A lone tryptophan sits partway along a helix of our target, a chemoreceptor zinc-binding domain-containing protein from Betaproteobacteria. Small and hydrophobic residues lead up to it, with acidic side chains toward one end of the helix and basic ones toward the other. The binder is a nanobody, whose three variable loops (CDR1, CDR2 and CDR3) rest on a shared framework.

Target sequence: MMTFDDAMAAHLVWKLRLKRMIDSGTSEGLDVAAVCKDDLCDFGKWIYGAGATHKDSAIYDEVVRKHAEFHACAAEVVKRVEQGNQAGARAGLEGPFETASRQLISAVFALRNEVEKSALQ

Starting nanobody: ELQLVESGGGLVQAGGSLTVSCAASGRTLSGDFLGWSRQAPGKERELVAGIDSEGDELYADTVKGRFTISRDNAKNTLYLQMNSLKPEDTAMYYCAAVDPLTQGKFKSYWGQGTQVTVSG

Each candidate adds substitutions to the incumbent, the best design so far, and is compared with it. The structures and binding effects are all predictions, and they may be mistaken. Numbering runs sequentially along each chain, without an antibody numbering scheme.

## Candidate 1: positions 104 and 107

What happens with G to F at position 104 and K to E at position 107, both in CDR3?

Prediction: The pair is expected to help, and this becomes the incumbent. Glycine only grazes the target's C41 and D42, whereas the new ring lies against its W14, A34, L40 and C41. The binder's Q103 also gains a backbone hydrogen bond to target R17. Position 107 has no lasting contact either way, so covering that hydrophobic patch is the likelier cause, though the substitutions are not tested separately.

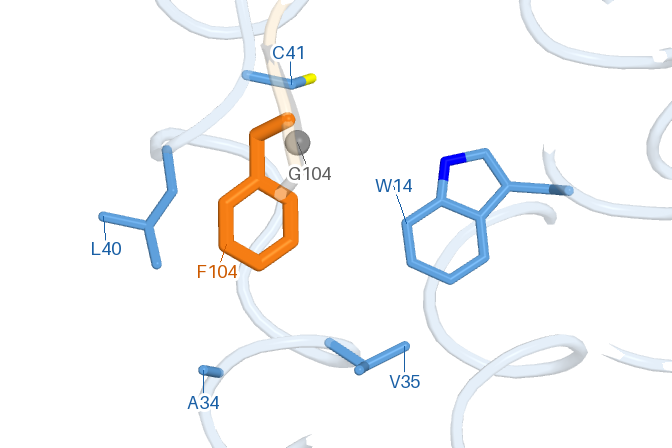
G to F at position 104, with the old side chain gray, the new one orange and target residues W14, A34, V35, L40 and C41 blue. Each close-up shows one of several predicted models, with close polar atoms joined by dashes; the text goes by what most predictions agree on, which may be fewer bonds.

## Candidate 2: positions 57, 106 and 108

What about E to T at position 57 in CDR2, with F to S at position 106 and S to Y at position 108 in CDR3?

Prediction: This design is far less likely to bind, by the model, and cannot be placed reliably. In the incumbent, E57 makes a backbone hydrogen bond to target K19, and F106 covers target A10, V13, W14 and R17. Serine probably cannot replace that ring, but any of the three could contribute.

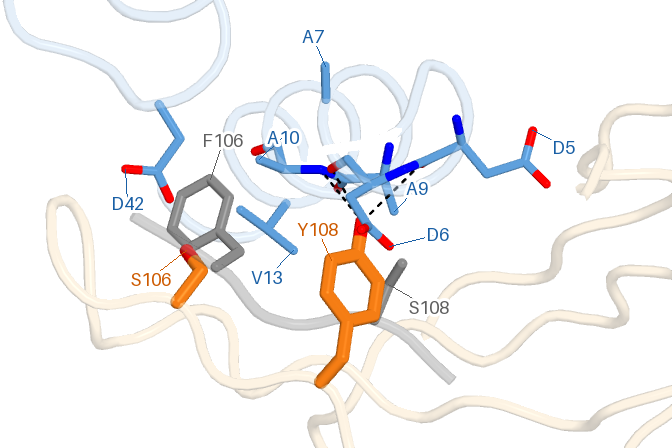
S to Y at position 108 and F to S at position 106, with target D5, D6, A9, A10 and V13.

## Candidate 3: positions 54 and 108

How do E to V at position 54 in CDR2 and S to D at position 108 fare?

Prediction: They score far below the incumbent, with no dependable binding geometry. Valine removes an acid beside the target's R20, while aspartate would add one near its D5 and D6. Lost attraction and new repulsion are both plausible.

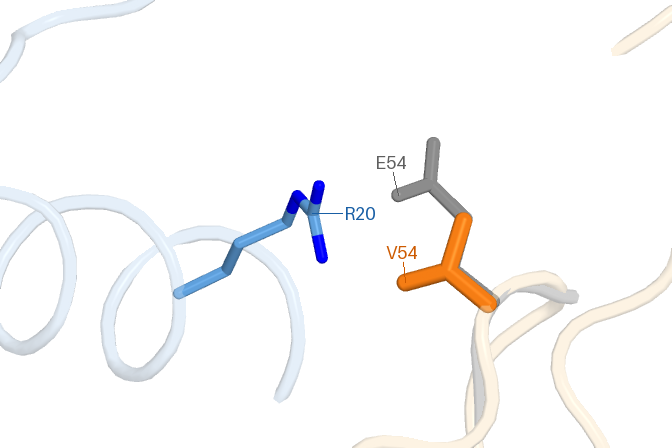
E to V at position 54 beside target R20, laid onto the incumbent's pose.

## Candidate 4: positions 57 and 58

Does CDR2 benefit from E to A at position 57 and L to P at position 58?

Prediction: The change is computed to be unfavorable. Proline keeps leucine's contacts with target K15 and L16 and adds K19, but position 57 loses its backbone hydrogen bond to that lysine. Proline's rigid backbone may disturb the strand. A new backbone hydrogen bond from binder T102 to target R17 apparently fails to compensate.

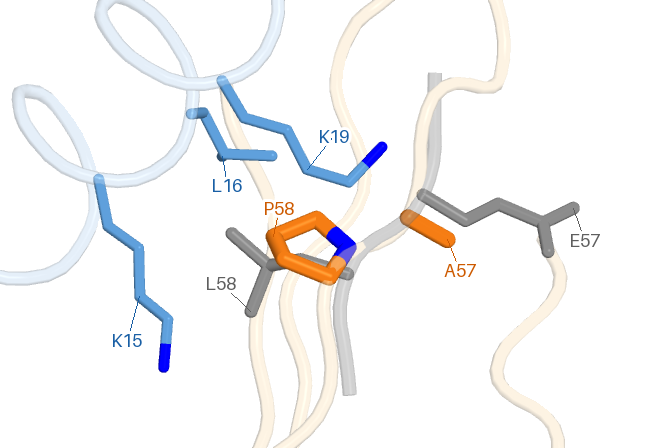
L to P at position 58 and E to A at position 57, with target K15, L16 and K19.

## Candidate 5: positions 56, 58 and 106

What follows from D to N at position 56, L to M at position 58 and F to W at position 106?

Prediction: These are expected to hurt badly, and the model finds no convincing complex. Neutral asparagine cannot keep aspartate's salt bridge to target R20, methionine may fit target K15 and L16 differently, and tryptophan may be too bulky against the helix.

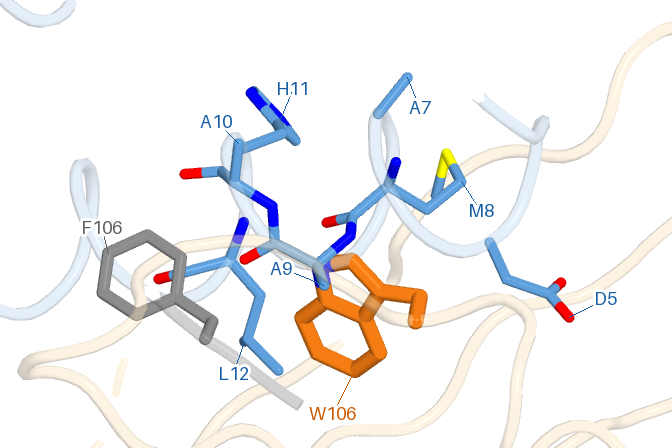
F to W at position 106, laid onto the incumbent's pose, near target M8, A9, A10 and H11.

## Candidate 6: positions 33 and 105

What do F to R at position 33 in CDR1 and K to H at position 105 in CDR3 do?

Prediction: They score about level with the incumbent, which stays. Arginine keeps contact with target L16 but gives up V13 and R17, and binder F104 leaves target W14. Histidine adds a hydrogen bond to target D42, perhaps offsetting those losses.

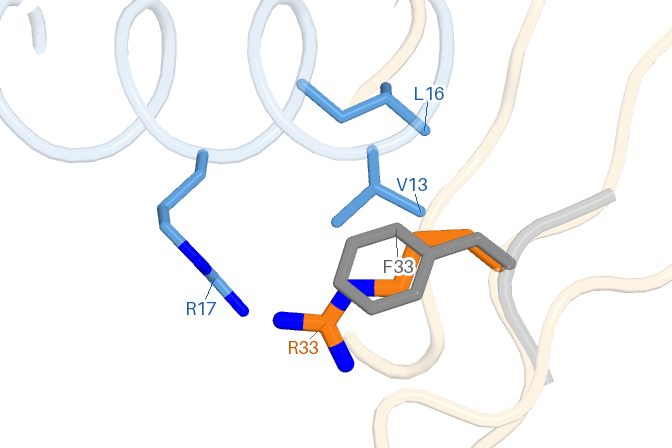
F to R at position 33, with target V13, L16 and R17.

## Candidate 7: positions 100 and 103

Does CDR3 suit P to Y at position 100 and Q to F at position 103?

Prediction: Binding becomes less likely, by the model. Tyrosine rests on target V13 and R17, where proline hardly reaches. Phenylalanine meets target R17 and L30, but glutamine's backbone hydrogen bond to R17 disappears, which may outweigh the added surface.

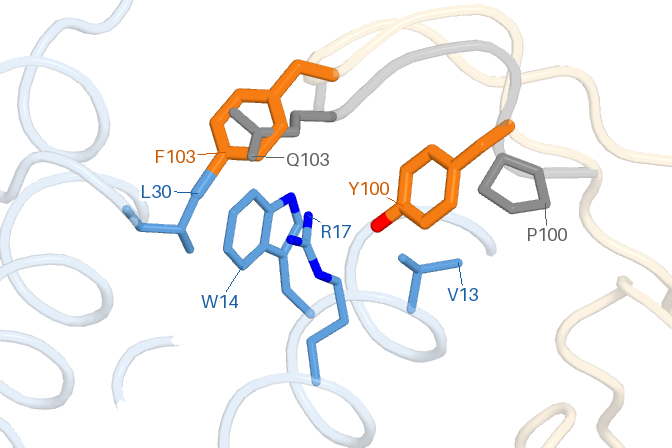
Q to F at position 103 and P to Y at position 100, with target V13, W14, R17 and L30.

## Candidate 8: positions 33 and 100

How about F to Y at position 33 with P to L at position 100?

Prediction: This scores above the incumbent, and both substitutions carry forward. Tyrosine preserves the ring's contacts with target V13, L16 and R17 while adding a hydrogen bond to R20. Leucine settles against target R17, whose long side chain offers nonpolar surface, and binder W110 picks up target A9. Either substitution could be responsible.

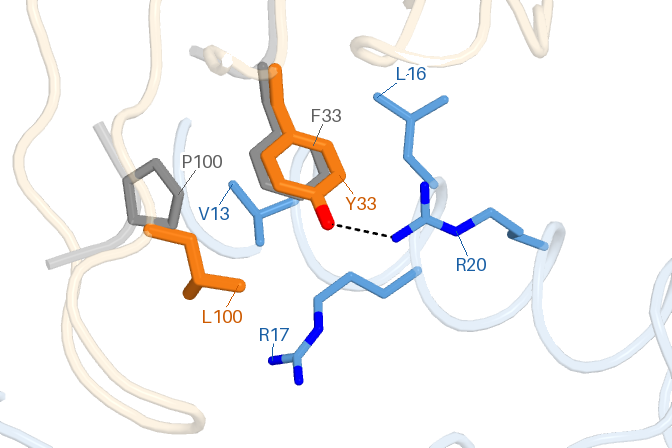
F to Y at position 33 and P to L at position 100, with target V13, L16, R17 and R20.

## Candidate 9: positions 106 and 108

What comes of F to P at position 106 and S to Y at position 108?

Prediction: The pair is computed to be strongly unfavorable, leaving no trustworthy pose. Proline removes a ring that now sits on target A9 and A10, and it constrains the loop. Every replacement of binder F106 so far accompanies a steep drop, though never as the only substitution.

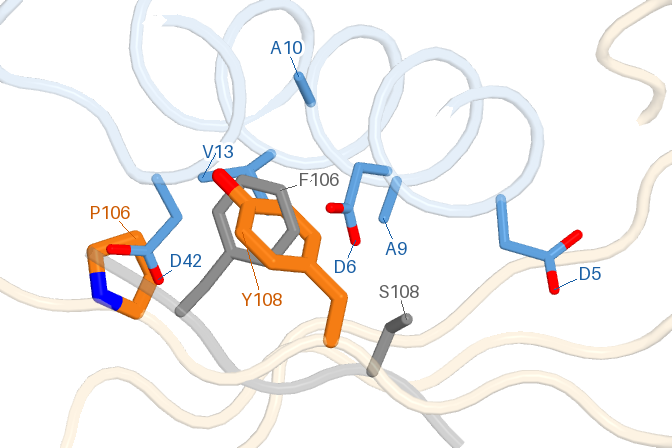
S to Y at position 108 and F to P at position 106, with target D5, D6, A9 and A10.

## Candidate 10: positions 33 and 51

Is anything gained by Y to M at position 33 and I to F at position 51 in CDR2?

Prediction: Together they are expected to hurt. Methionine holds target V13 and L16 but loses R17 and the hydrogen bond to R20, while binder L100 moves from target R17 to V13. Position 51 only skims target L16 either way, so the missing ring is the more visible suspect.

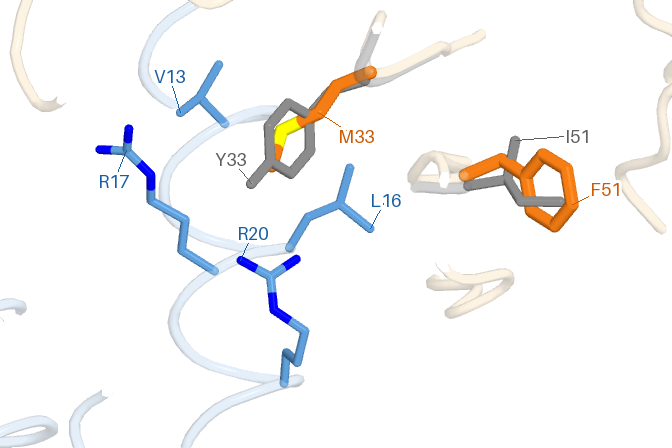
Y to M at position 33 and I to F at position 51, with target V13, L16, R17 and R20.

## Candidate 11: positions 96 and 100

What if CDR3 takes A to W at position 96 and L to W at position 100?

Prediction: The result scores far below the incumbent. Locally, contact grows: binder W96 reaches target V13, and W100 spans target A10, V13, W14 and R17. Elsewhere, the binder loses contacts with target F4, H11 and K19, and its R45 approaches the like-charged target R112. The bulky rings may lever the interface out of alignment.

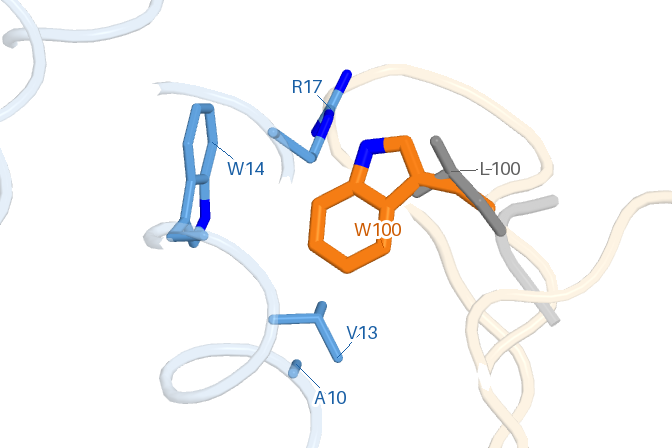
L to W at position 100, with target A10, V13, W14 and R17.

## Candidate 12: positions 35 and 54

How do G to A at position 35 in CDR1 and E to D at position 54 compare?

Prediction: By the model, this candidate is less likely to bind. Alanine gains contact with target L12 and aspartate forms a salt bridge with target R20, while binder W110 loses target A9. These contacts do not clearly explain the decline.

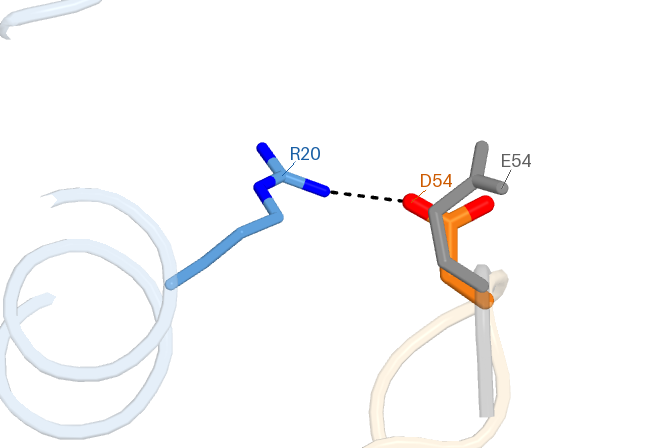
E to D at position 54 beside target R20.

## Candidate 13: positions 50 and 105

What is the effect of G to L at position 50 in CDR2 and K to T at position 105?

Prediction: It is computed to be unfavorable. Threonine still touches target D42 but cannot form lysine's salt bridge. Leucine presses against target L12 and L16, possibly crowding its neighbours, since binder L47 loses target H11 and binder E57 loses its bond to target K19.

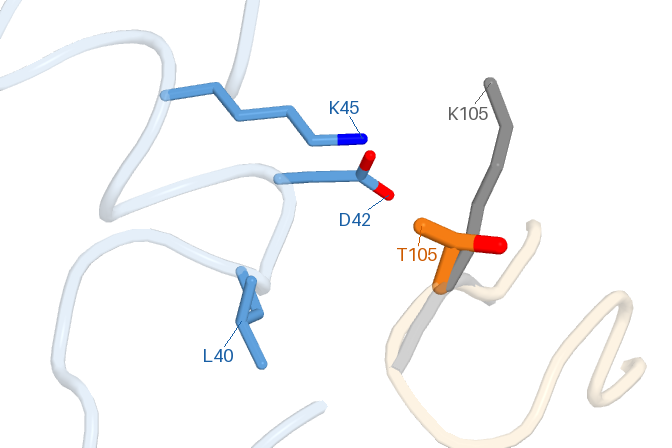
K to T at position 105, with target L40, D42 and K45.

## Candidate 14: positions 34 and 103

Where do L to F at position 34 in CDR1 and Q to I at position 103 lead?

Prediction: The design scores below the incumbent. Position 34 stays marginal to the interface, and isoleucine keeps both the backbone hydrogen bond to target R17 and the contact with L30. The cost may be indirect: binder L100 and W110 lose target R17 and A9 respectively, although binder E46 gains a salt bridge to target R102.

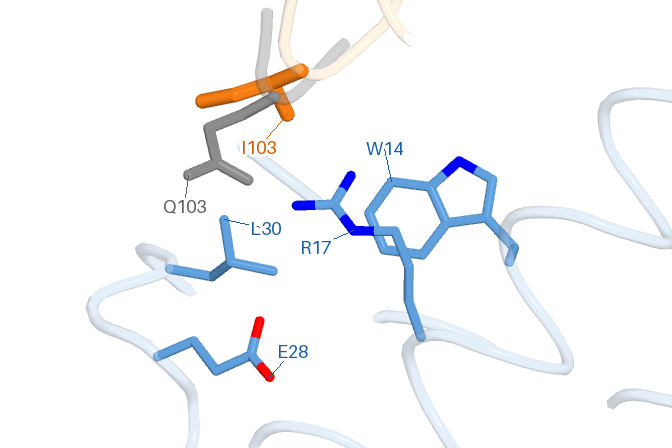
Q to I at position 103, with target W14, R17, E28 and L30.

## Candidate 15: positions 54, 105 and 108

What about E to Y at position 54, K to R at position 105 and S to Y at position 108?

Prediction: This design is more likely to bind, by the model, and becomes the incumbent. Its Y54 leans on target R20, its R105 retains the salt bridge to target D42, and its Y108 covers target D6, A9 and A10, where serine made little contact. The framework also resettles, with binder E44 trading target S106 for F109. No substitution earns sole credit, but tolerance of Y108 here points toward losing F106 as the trouble in candidates 2 and 9.

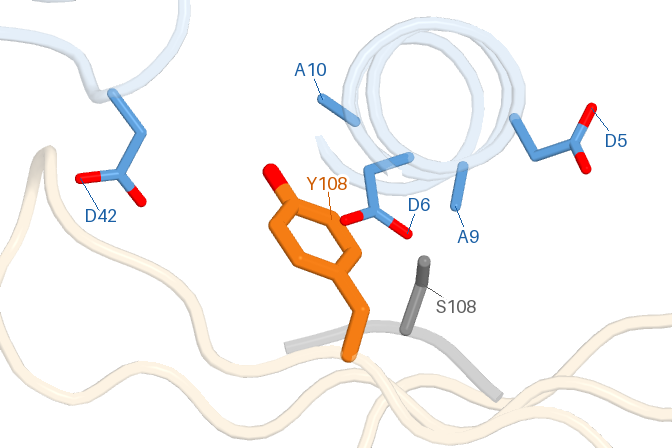
S to Y at position 108, with target D5, D6, A9, A10 and D42.

## Candidate 16: positions 29 and 103

How do L to I at position 29 in CDR1 and Q to D at position 103 perform?

Prediction: They are expected to hurt. Position 29 stays off the target, while aspartate turns glutamine's side-chain hydrogen bond with target R17 into a salt bridge. Placing an acid near target E28 may carry a cost, as may binder R105 now approaching the positive target K45.

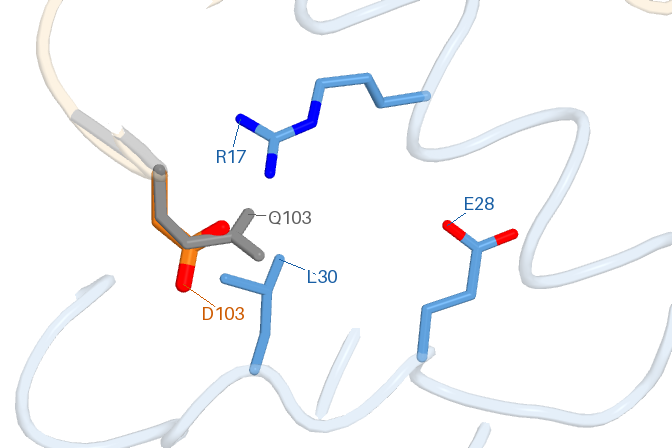
Q to D at position 103, with target R17, E28 and L30.

## Candidate 17: positions 100, 104 and 108

What happens with L to A at position 100, F to Y at position 104 and Y to R at position 108?

Prediction: The trio is computed to be strongly unfavorable. Alanine largely lets go of target R17, and tyrosine loses target W14 and V35 while gaining C41 and a backbone hydrogen bond with D42. Arginine swaps ring contacts for salt bridges to target D5 and D6. The whole nanobody shifts and its Y33 leaves target L16 and R17, suggesting that the new polar links cannot replace the lost fit.

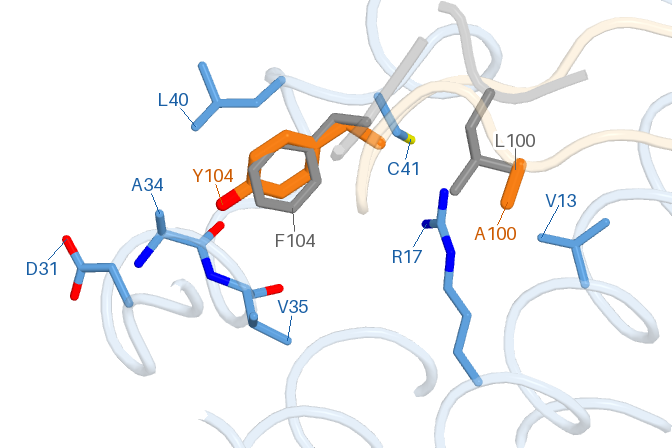
F to Y at position 104 and L to A at position 100, with target V13, R17, A34, V35 and L40.

## What this target wants

The best design is candidate 15, which also inherits the substitutions of candidates 1 and 8. By the model, it is far more likely to bind than the starting nanobody, and its interface is confidently predicted.

Final nanobody: ELQLVESGGGLVQAGGSLTVSCAASGRTLSGDYLGWSRQAPGKERELVAGIDSYGDELYADTVKGRFTISRDNAKNTLYLQMNSLKPEDTAMYYCAAVDLLTQFRFEYYWGQGTQVTVSG

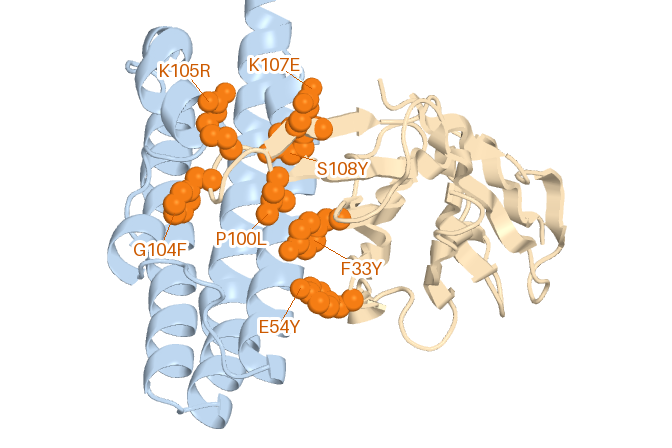
The final complex, with the target pale blue, the binder pale orange and side chains that differ from the start as orange spheres.

The predictions favor aromatic rings spread along the target's helix. Binder Y33 covers target V13, L16 and R17, binder F106 covers target A10, V13 and W14, and binder Y108 and Y54 extend the surface toward target D6 and R20. Binder F104 fills the patch formed by target W14, A34, V35 and L40. The binder's L47, L58, V98, L100 and W110 supply further nonpolar contact.

Around these, the predictions favor an acid at binder position 56 for target R20, a positive side chain at 105 for target D42, and glutamine at 103 for target R17. Framework R45 pairs with target D5.

Because substitutions always come in groups, the cautions are inferences. The predictions favor keeping the binder's F106 and a ring at 33, and avoiding acids at 103 and 108 or added bulk at 35, 50 and 96. Extra contacts or salt bridges are not expected to pay off when they displace the existing fit.